Mutating an antibody against an Acinetobacter tetratricopeptide repeat protein

The target is a tetratricopeptide repeat protein from Acinetobacter, possibly just one domain of it. Its site spans several helices and nearby loops, mixing charged, polar and nonpolar side chains. All structures and outcomes here come from computation, with no affinity measured.

Target sequence: ITLVQLDQSEKAVQVYDELISQFKDSKIEEIQGILAKAYFNNGVALGDLDQSEKAVQVYAEFISQFKDSKNEEIQDAITRATKKIARNKL

Starting antibody Fv: VH: QVQLVQSGAEVKKPGASVKVSCKASGYTFKRYYISWVRQAPGQGLEWMGWIDTKSGQTSYNQKLQGRVTMTTDTSTSTAYMELRSLRSDDTAVYYCARNARREYPWFAYWGQGTLVTVSS VL: DIVMTQSPDSLAVSLGERATINCKSSQSLRSPFYGNDLVTWYQQKPGQPPKLLIYWASVRVSGVPDRFSGSGSGTDFTLTISSLQAEDVAVYYCQSSDDDGTTFGQGTKLEIK

This is the structural model for those sequences.
């Protein structure tokens, strides 16, 4: 069960921010998968905390970095992140 | 303490409209979505749609598309659901419900329900 | 649209015995990155609004007795009451959601045998 599932969104954001900071420039495929997960789940956690402006930023960075990925799960996550950005623009 | 208080029961004729209110208290209204769920007598739950109380964006059950409008008045922390062109099979208890958490669609808090009876 | 199908439609179980309610979705409910099966269980007693029991398929809401548990993944989910009590007589609903909407199962009526 993820930290988001345990209703610990503040701790989840801290963990994901640290992971992103440490690995954002890595080109290793396994690290890219972990990084994609961190970006997406960070956006979810920030949205849960009503930090919409930060959530939009994180989702936008996620989409920009992974837009050309051939991974199906990442493309699904990009679709969902795009919807989240649209819902939070107001 | 989170509370959702709905308007009272209504009796309507076919072809009319009904607008049910849901006044929220005990939390920051714009932080959470409001969903509407109805239940015909002796039947199961049917989700009608939700409204993002911050942006005003809505998503409706396609089976009700064209007949339902959901709105909010943030100055009074109140959500509204209007159902138009009423038919006898719209007779139901109508509930408003709030998500437990903003990004997750499970409903921890429910209004008391509003009976809407549609009869000729 | 996602269709949620519960079985059985009704169930009679003796006090103290195990009750099992199944819910099957027409599509996988796994969120991206395997983290969340977006399945929720509700209990509804006559004249009352539904009460949230379990979210994310298996996480019990605070205050819900330990005899309630949820399991499953993908398309097949189960609510289990390990030792039925008299106050558990109710209709139980599963629910799924995505970003655009939500769907309830048709309900399962649980009675004392």
């Amino acid at each position: 069960i993820t930290l988001v599932q345990l209703d610990q969104s503040e701790k989840a954001v801290q963990v994901y921010d640290e992971l992103i900071s440490q690995f954002k420039d890595s080109k290793i495929e396994e690290i890219q998968g972990i990084l994609a997960k961190a970006y997406f789940n960070n956006g979810v956690a920030l949205g849960d905390l009503d930090q919409s402006e930060k959530a939009v930023q994180v989702y936008a960075e996620f989409i920009s970095q992974f837009k050309d990925s051939k991974n199906e799960e990442i493309q699904d996550a990009i679709t969902r992140a795009t919807k989240k950005i649209a819902r939070n623009k107001l | 303490q989170v509370q959702l208080v709905q308007s009272g029961a209504e009796v309507k004729k076919p072809g009319a409209s009904v607008k049910v209110s849901c006044k929220a208290s005990g939390y920051t209204f714009k932080r959470y979505y409001i969903s509407w769920v109805r239940q015909a007598p002796g039947q199961g739950l049917e989700w009608m749609g939700w409204i993002d109380t911050k942006s005003g964006q809505t998503s409706y059950n396609q089976k009700l598309q064209g007949r339902v409008t959901m709105t909010t008045d943030t100055s009074t922390s109140t959500a509204y659901m209007e159902l138009r062109s009423l038919r006898s099979d719209d007779t139901a208890v109508y509930y408003c419900a709030r998500n437990a958490r903003r990004e997750y669609p499970w409903f921890a808090y429910w209004g008391q329900g509003t009976l809407v009876t549609v009869s000729s | 649209d996602i269709v949620m199908t519960q079985s059985p439609d009704s169930l009679a179980v003796s006090l103290g015995e195990r009750a099992t309610i199944n819910c099957k979705s027409s599509q996988s409910l796994r969120s991206p990155f395997y983290g969340n099966d977006l399945v929720t269980w509700y209990q509804q007693k006559p004249g009352q609004p539904p009460k949230l029991l379990i979210y994310w398929a298996s996480v019990r809401v605070s205050g819900v007795p330990d005899r309630f548990s949820g399991s499953g993944s993908g398309t097949d989910f189960t609510l289990t009451i390990s030792s039925l009590q008299a106050e558990d007589v109710a209709v139980y609903y599963c629910q799924s959601s995505d970003d655009d909407g939500t769907t309830f199962g048709q309900g399962t009526k649980l009675e004392i045998k």

Numbering is sequential along each chain. Antibody residues are marked HC (heavy chain) or LC (light chain), and unmarked residues belong to the target. Each design is built on and compared with the reference, the best design so far. Initially that is the starting antibody, which the model cannot place reliably on the target.

We begin with HC Tyr104Ser in CDR-H3, which trades a ring with no assignable contacts for a small polar side chain. The mutation appears neutral for predicted binding. The placement stays uncertain, and the reference is unchanged.

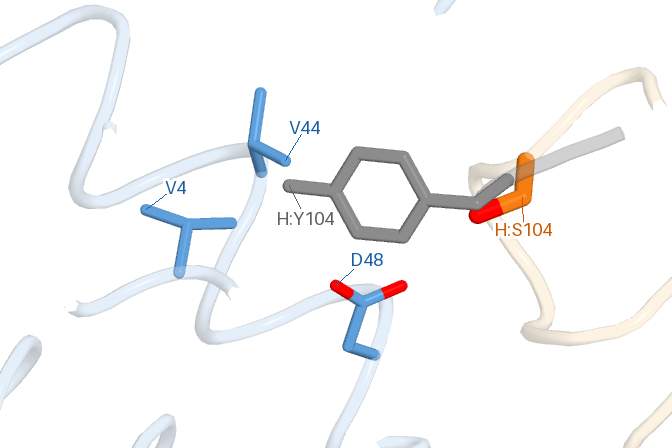
HC Tyr104Ser with Val4, Val44 and Asp48, showing the old side chain in gray, the new one in orange and target residues in blue. Throughout, dashed lines are the polar contacts of just the one model drawn; the description keeps to bonds found in a majority of the models.

HC Gln57Val replaces a polar CDR-H2 residue, also without known contacts, with a branched nonpolar one. In silico, affinity is on par with the reference. There is still no dependable pose, and the mutation is set aside.

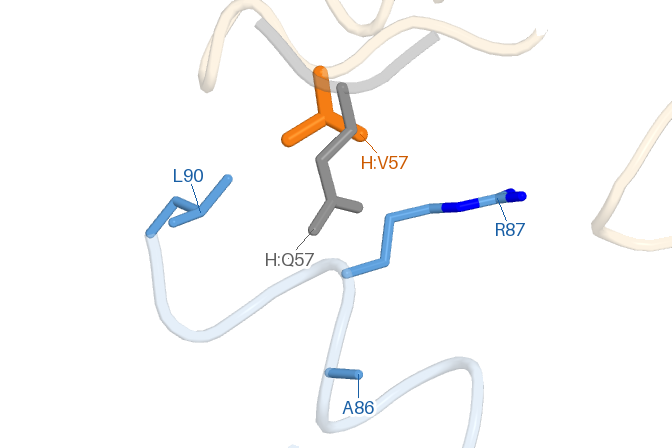
HC Gln57Val with Ala86, Arg87 and Leu90.

The next design combines HC Arg101Leu and HC Tyr104Ser in CDR-H3 with LC Ser31Asp in CDR-L1, all at positions whose contacts are unknown. The model expects improved binding, and this becomes the reference. A pose emerges: HC Leu101 rests against Gln5, Leu6 and Asp48, HC Ser104 grazes Gln5 and Asp48, and LC Asp31 forms a salt bridge with Arg80. Nonpolar packing and charge pairing may both help, though neither is tested alone.

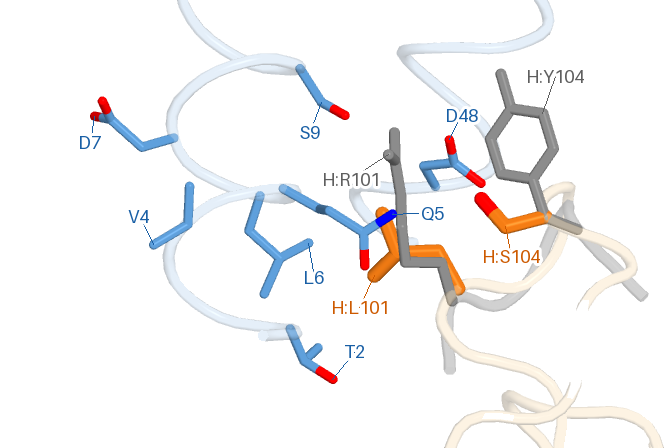
HC Arg101Leu and HC Tyr104Ser with Gln5, Leu6 and Asp48.

HC Trp106Phe shrinks a CDR-H3 ring that only brushes Gln5. It is expected to lower affinity and is dropped. HC Phe106 keeps no lasting contact, and HC Arg31 loses its hydrogen bond to the Asp48 backbone. The missing polar ring group may matter, but so faint an original contact explains little.

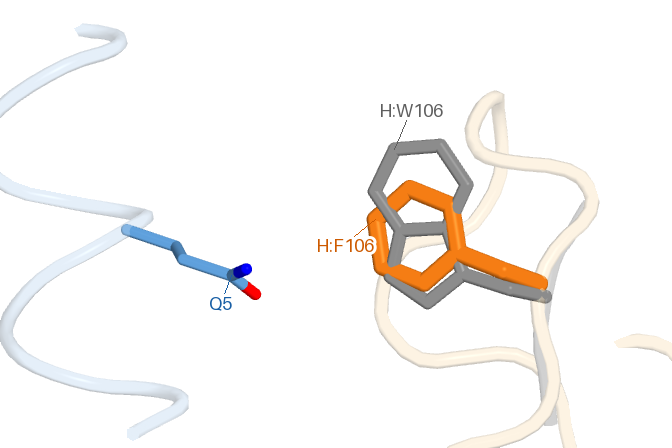
HC Trp106Phe with Gln5.

HC Arg31Asn shortens the CDR-H1 residue that bonds to the Asp48 backbone and lies against Asp50. When it is introduced, the modelled complex is weaker, so the reference stands. The pose becomes unreliable, suggesting that arginine's reach and hydrogen-bonding head help secure this acidic patch.

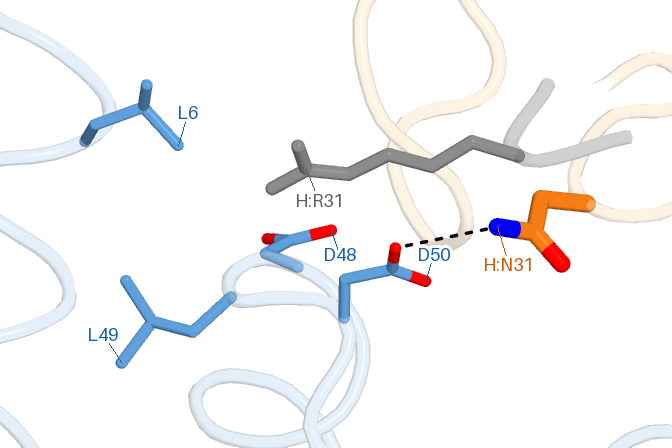
HC Arg31Asn with Asp48, Leu49 and Asp50.

LC Tyr34Leu replaces a CDR-L1 ring that leans on Val44. It appears to boost predicted binding and joins the reference. LC Leu34 only skims Asn41 and Arg80, while HC Ser55 now meets Arg87. The smaller side chain may let the antibody settle better, since its own contacts do not explain the gain.

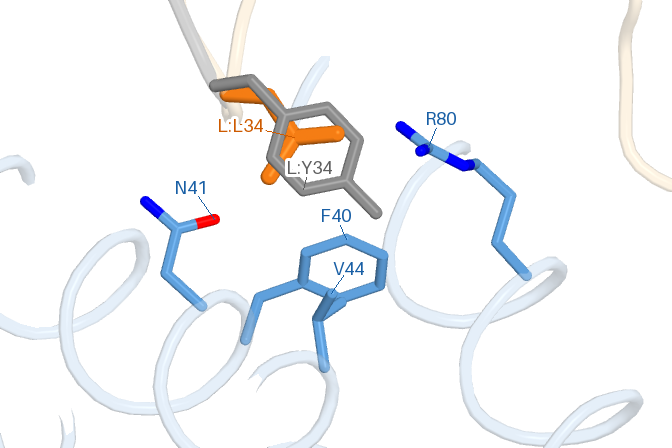
LC Tyr34Leu with Asn41, Val44 and Arg80.

Next come HC Leu101Phe, HC Tyr109Asp and LC Asp100Asn. In the reference, HC Leu101 contacts Gln5, Leu6 and Asp48, HC Tyr109 hydrogen-bonds to Thr2, and LC Asp100 in CDR-L3 pairs with Lys83 and Arg87. In silico, affinity declines sharply, and the design is discarded. No trustworthy pose remains. Added bulk, a removed ring and a neutralized acid could each contribute.

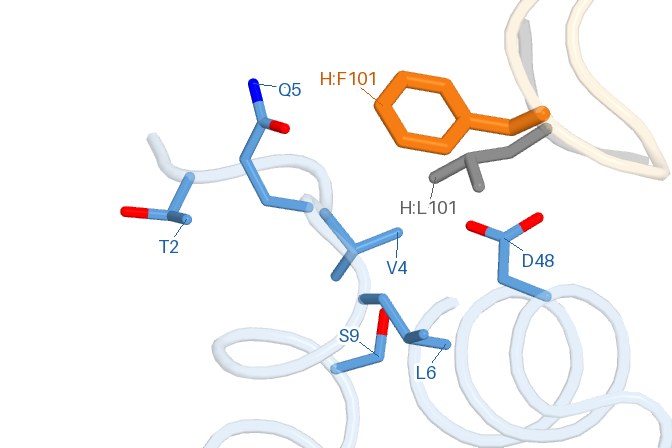
HC Leu101Phe with Gln5, Leu6 and Asp48.

HC Asp52Pro and HC Ser55Thr alter CDR-H2 residues that respectively graze and press against Arg87, while LC Pro32Gly removes a ring resting on Glu73. The model expects diminished binding, so none is kept. The HC replacements make much the same contacts, but LC Gly32 only brushes Lys37 and Glu73. HC Trp50 leaves Arg87, although HC Arg102 gains Gly47 and Asp50. Moving prolines in and out of loops may disturb their shapes.

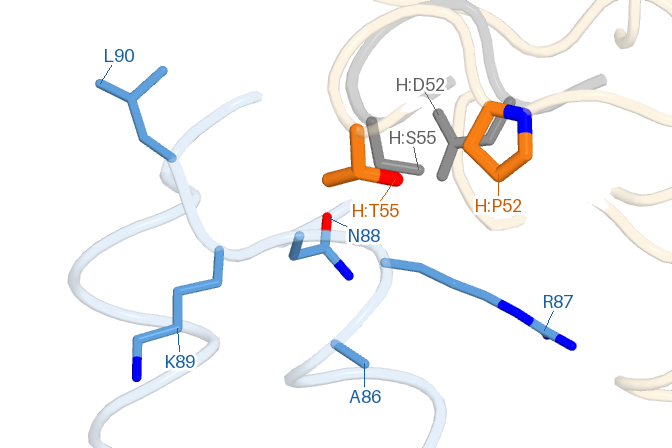
HC Ser55Thr and HC Asp52Pro with Arg87, Asn88 and Leu90.

HC Tyr33Arg, HC Arg102Leu and LC Asp99Asn change residues that all hydrogen-bond to Arg87. HC Arg102 also bonds to Asn88, and LC Asp99 pairs with Lys84. The combination is expected to lower affinity greatly and is rejected. The antibody shifts, HC Arg33 and LC Asn99 hold no stable contacts, and HC Leu102 merely skims the surface. Adding a positive charge and removing a negative one probably suit this basic stretch poorly.

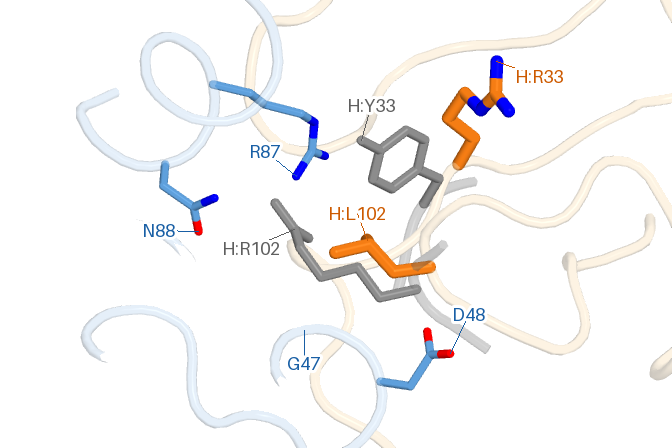
HC Arg102Leu and HC Tyr33Arg with Gly47, Asp48, Arg87 and Asn88.

Another design carries HC Tyr32Gln, HC Leu101Tyr and LC Phe33Asn. HC Tyr32 has no persistent contact, and HC Leu101 sits by Gln5, Leu6 and Asp48. LC Phe33 nestles among Ala36, Lys37, Phe40, Phe62, Glu73, Ile74 and Ala77. With these mutations, the modelled complex is far weaker, and the reference stays. The pose is no longer credible. A small amide is unlikely to fill the largely hydrophobic pocket of LC Phe33, though the other mutations may share the blame.

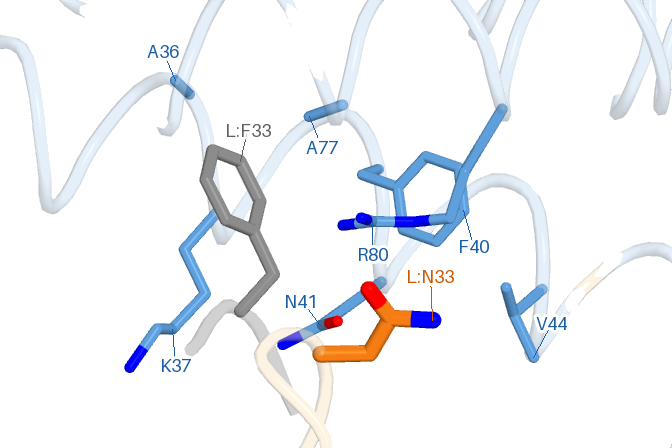
LC Phe33Asn with Ala36, Lys37, Phe40 and Ala77.

HC Leu101Arg restores the original residue, alongside LC Ser62Gly, where serine grazes Ile1, and LC Asp100Tyr, where aspartate pairs with Lys83 and Arg87. The set appears to compromise predicted binding and is not retained. HC Arg101 forms a salt bridge with Asp48 but gives up Gln5 and Leu6. LC Gly62 loses touch, and LC Tyr100 only hydrogen-bonds to Lys83. The new charge pair seemingly cannot repay the lost packing and salt bridges.

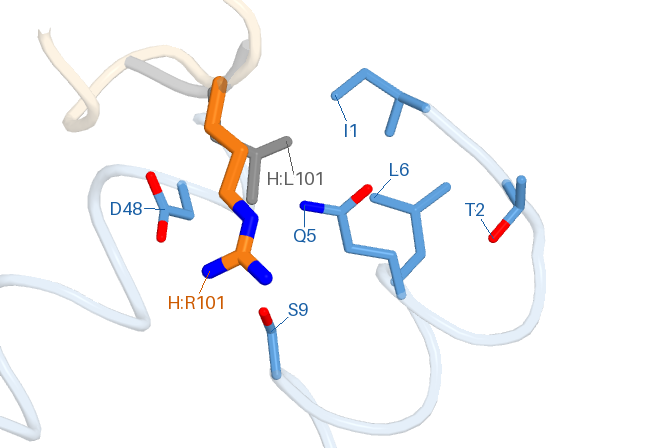
HC Leu101Arg with Gln5, Leu6 and Asp48.

We turn to HC Arg31Glu, HC Gln57Arg and HC Arg98Ile. HC Arg31 holds Asp48 and Asp50, HC Gln57 lightly touches Arg87, and HC Arg98 has no regular target partner. In silico, affinity falls far below the reference, which stands. The model cannot settle on a pose. Repulsion is plausible, since HC Glu31 would face acids and HC Arg57 would face Arg87.

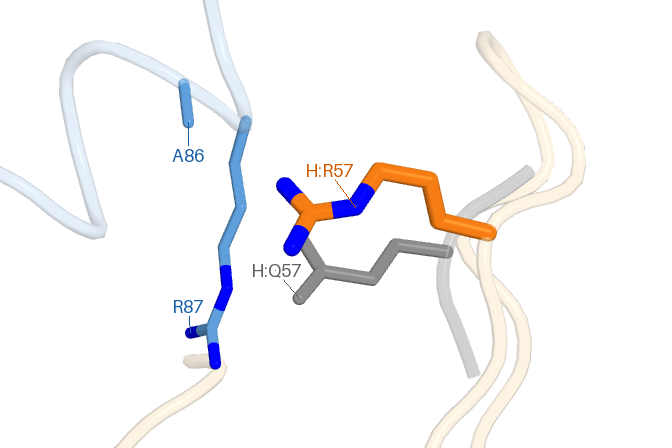
HC Gln57Arg with Ala86 and Arg87, the variant laid onto the earlier design's pose.

HC Asp52Asn, HC Lys54Arg and HC Leu101Arg replace residues that respectively brush Arg87, hydrogen-bond to Ser52, and contact Gln5, Leu6 and Asp48. The model expects reduced binding, and the design is dropped. Yet HC Asn52 bonds to the Arg87 backbone, HC Arg54 pairs with Asp50, and HC Arg101 pairs with Asp7 and Asp48. Exposed salt bridges compete with water, and these may not offset the lost packing on Leu6 or the loosened hold of HC Ser55 and HC Arg102 on Arg87.

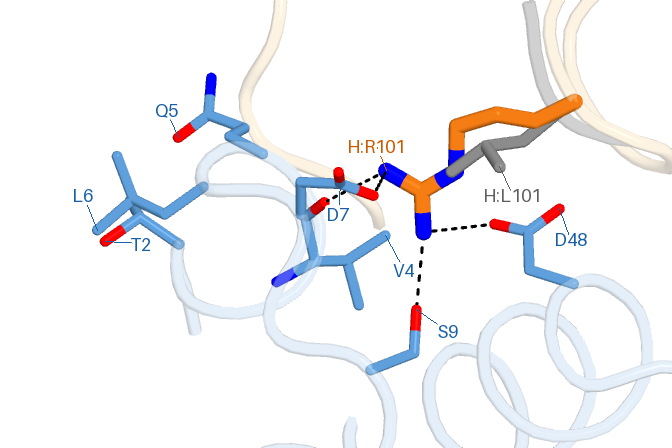
HC Leu101Arg with Leu6, Asp7, Ser9 and Asp48.

Now HC Tyr33Phe, HC Gln57Val and HC Trp106Tyr are combined. HC Tyr33 hydrogen-bonds to Arg87, HC Gln57 grazes it, and HC Trp106 has no consistent contact in this reference. The trio is expected to raise affinity and becomes the reference. HC Phe33 and HC Val57 both lie against Arg87, which HC Trp50 releases, and HC Tyr106 hydrogen-bonds to Gln5. Arginine's long chain and flat head can suit nonpolar neighbours, although no single mutation can be credited.

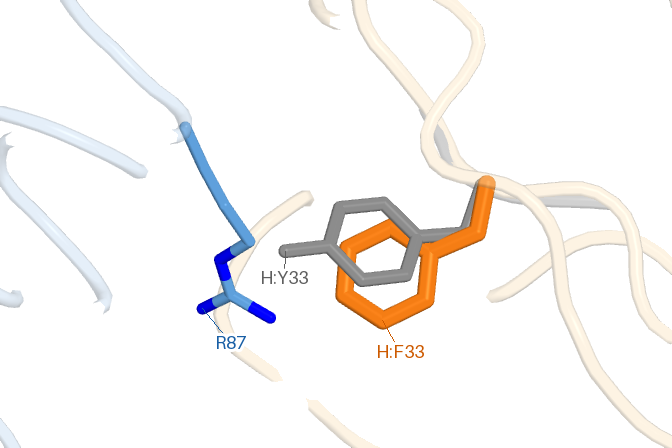
HC Tyr33Phe with Arg87.

HC Asp52Asn and HC Ser55Asp change residues now resting on Arg87, the serine also on Leu90. With them comes HC Leu101Phe, beside Gln5, Leu6 and Asp48. The modelled complex is much weaker, and all are discarded. HC Phe101 keeps those neighbours and adds Thr2, but HC Asn52 only skims Arg87 and HC Asp55 retains just Leu90. HC Arg31 loses its backbone bond, and HC Lys54 leaves Ser52 and Asn88. A poorer fit may outweigh new salt bridges to Asp50.

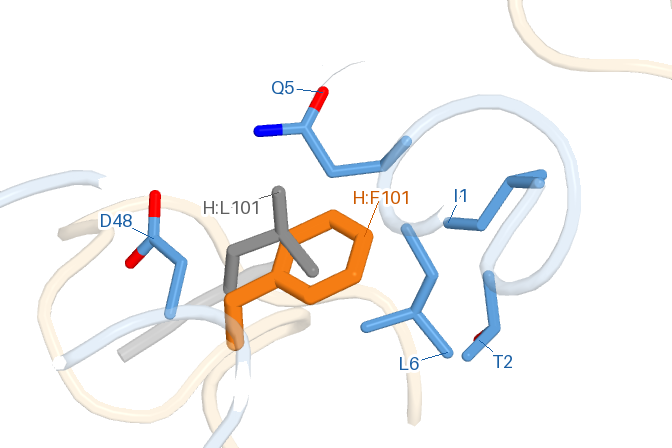
HC Leu101Phe with Thr2, Gln5, Leu6 and Asp48.

HC Arg31Lys, HC Phe33Asp and LC Tyr55Trp respectively alter the hold on Asp48 and Asp50, a ring against Arg87, and a framework hydrogen bond to Gln5. They appear to compromise predicted binding severely and are not kept. HC Lys31 pairs with Asp50 but misses the Asp48 backbone, HC Asp33 pairs with Arg87, and LC Trp55 simply leans on Gln5. Complementary charges seem not to replace the lost hydrogen bonds and ring packing.

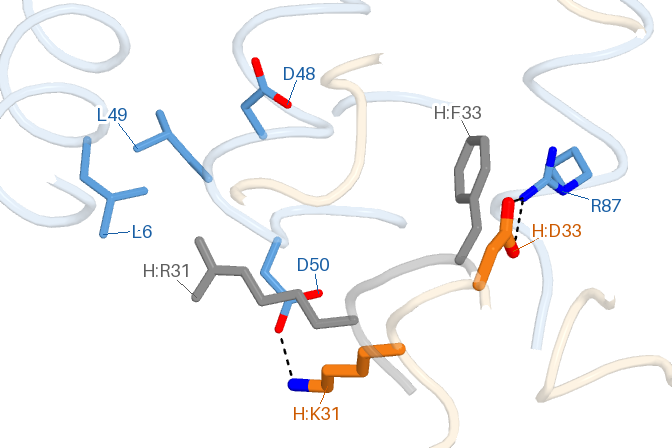
HC Arg31Lys and HC Phe33Asp with Asp48, Asp50 and Arg87.

HC Arg31Lys is also tried with HC Leu101Glu and HC Ser104Arg. All the old residues touch Asp48, the serine faintly, while the arginine also meets Asp50 and the leucine Gln5 and Leu6. In silico, affinity drops steeply, leaving the reference in place. The antibody moves, pairing HC Lys31 with Asp50, HC Glu101 with Lys84 and Arg87, and HC Arg104 with Asp48. An acid beside Asp48 may be unwelcome enough to encourage that shift.

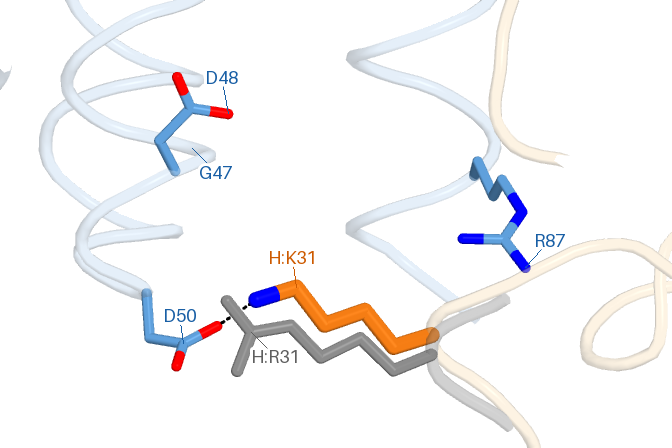
HC Arg31Lys with Asp48, Asp50 and Arg87, the old binder laid onto the new pose.

The best design overall carries HC Tyr33Phe, HC Gln57Val, HC Arg101Leu, HC Tyr104Ser, HC Trp106Tyr, LC Ser31Asp and LC Tyr34Leu. Its predicted binding is far better than at the start, with moderate confidence in the interface.

Final sequence: VH: QVQLVQSGAEVKKPGASVKVSCKASGYTFKRYFISWVRQAPGQGLEWMGWIDTKSGVTSYNQKLQGRVTMTTDTSTSTAYMELRSLRSDDTAVYYCARNALRESPYFAYWGQGTLVTVSS VL: DIVMTQSPDSLAVSLGERATINCKSSQSLRDPFLGNDLVTWYQQKPGQPPKLLIYWASVRVSGVPDRFSGSGSGTDFTLTISSLQAEDVAVYYCQSSDDDGTTFGQGTKLEIK

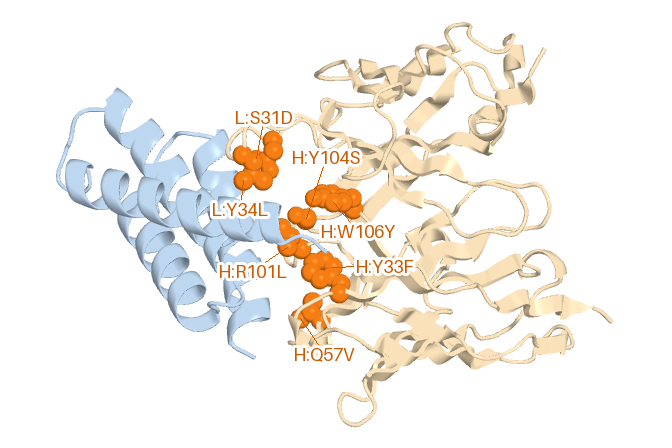
The whole final complex, with the target pale blue, the antibody pale orange and side chains that differ from the start as orange spheres.

The predictions favor an aromatic ring at LC 33 in the pocket around Phe40, leucine at HC 101 against Gln5 and Leu6, and leucine over tyrosine at LC 34. Acids at LC 31, LC 99, LC 100 and HC 103 complement the basic stretch of Arg80, Lys83, Lys84 and Arg87. Arg87 also takes close packing from HC Phe33, HC Asp52, HC Ser55 and HC Val57. Hydrogen bonds complete the fit: HC Arg31 to the Asp48 backbone, HC Arg102 to the Arg87 backbone, HC Lys54 to Ser52, and tyrosines at HC 106 and LC 55 to Gln5.

Most of these preferences rest on contacts and combined mutations, so they remain tentative. The predictions discourage replacing HC Arg31, phenylalanine at HC 106, charged or aromatic residues at HC 101, neutralizing the CDR-L3 acids, and trading close packing for extra salt bridges.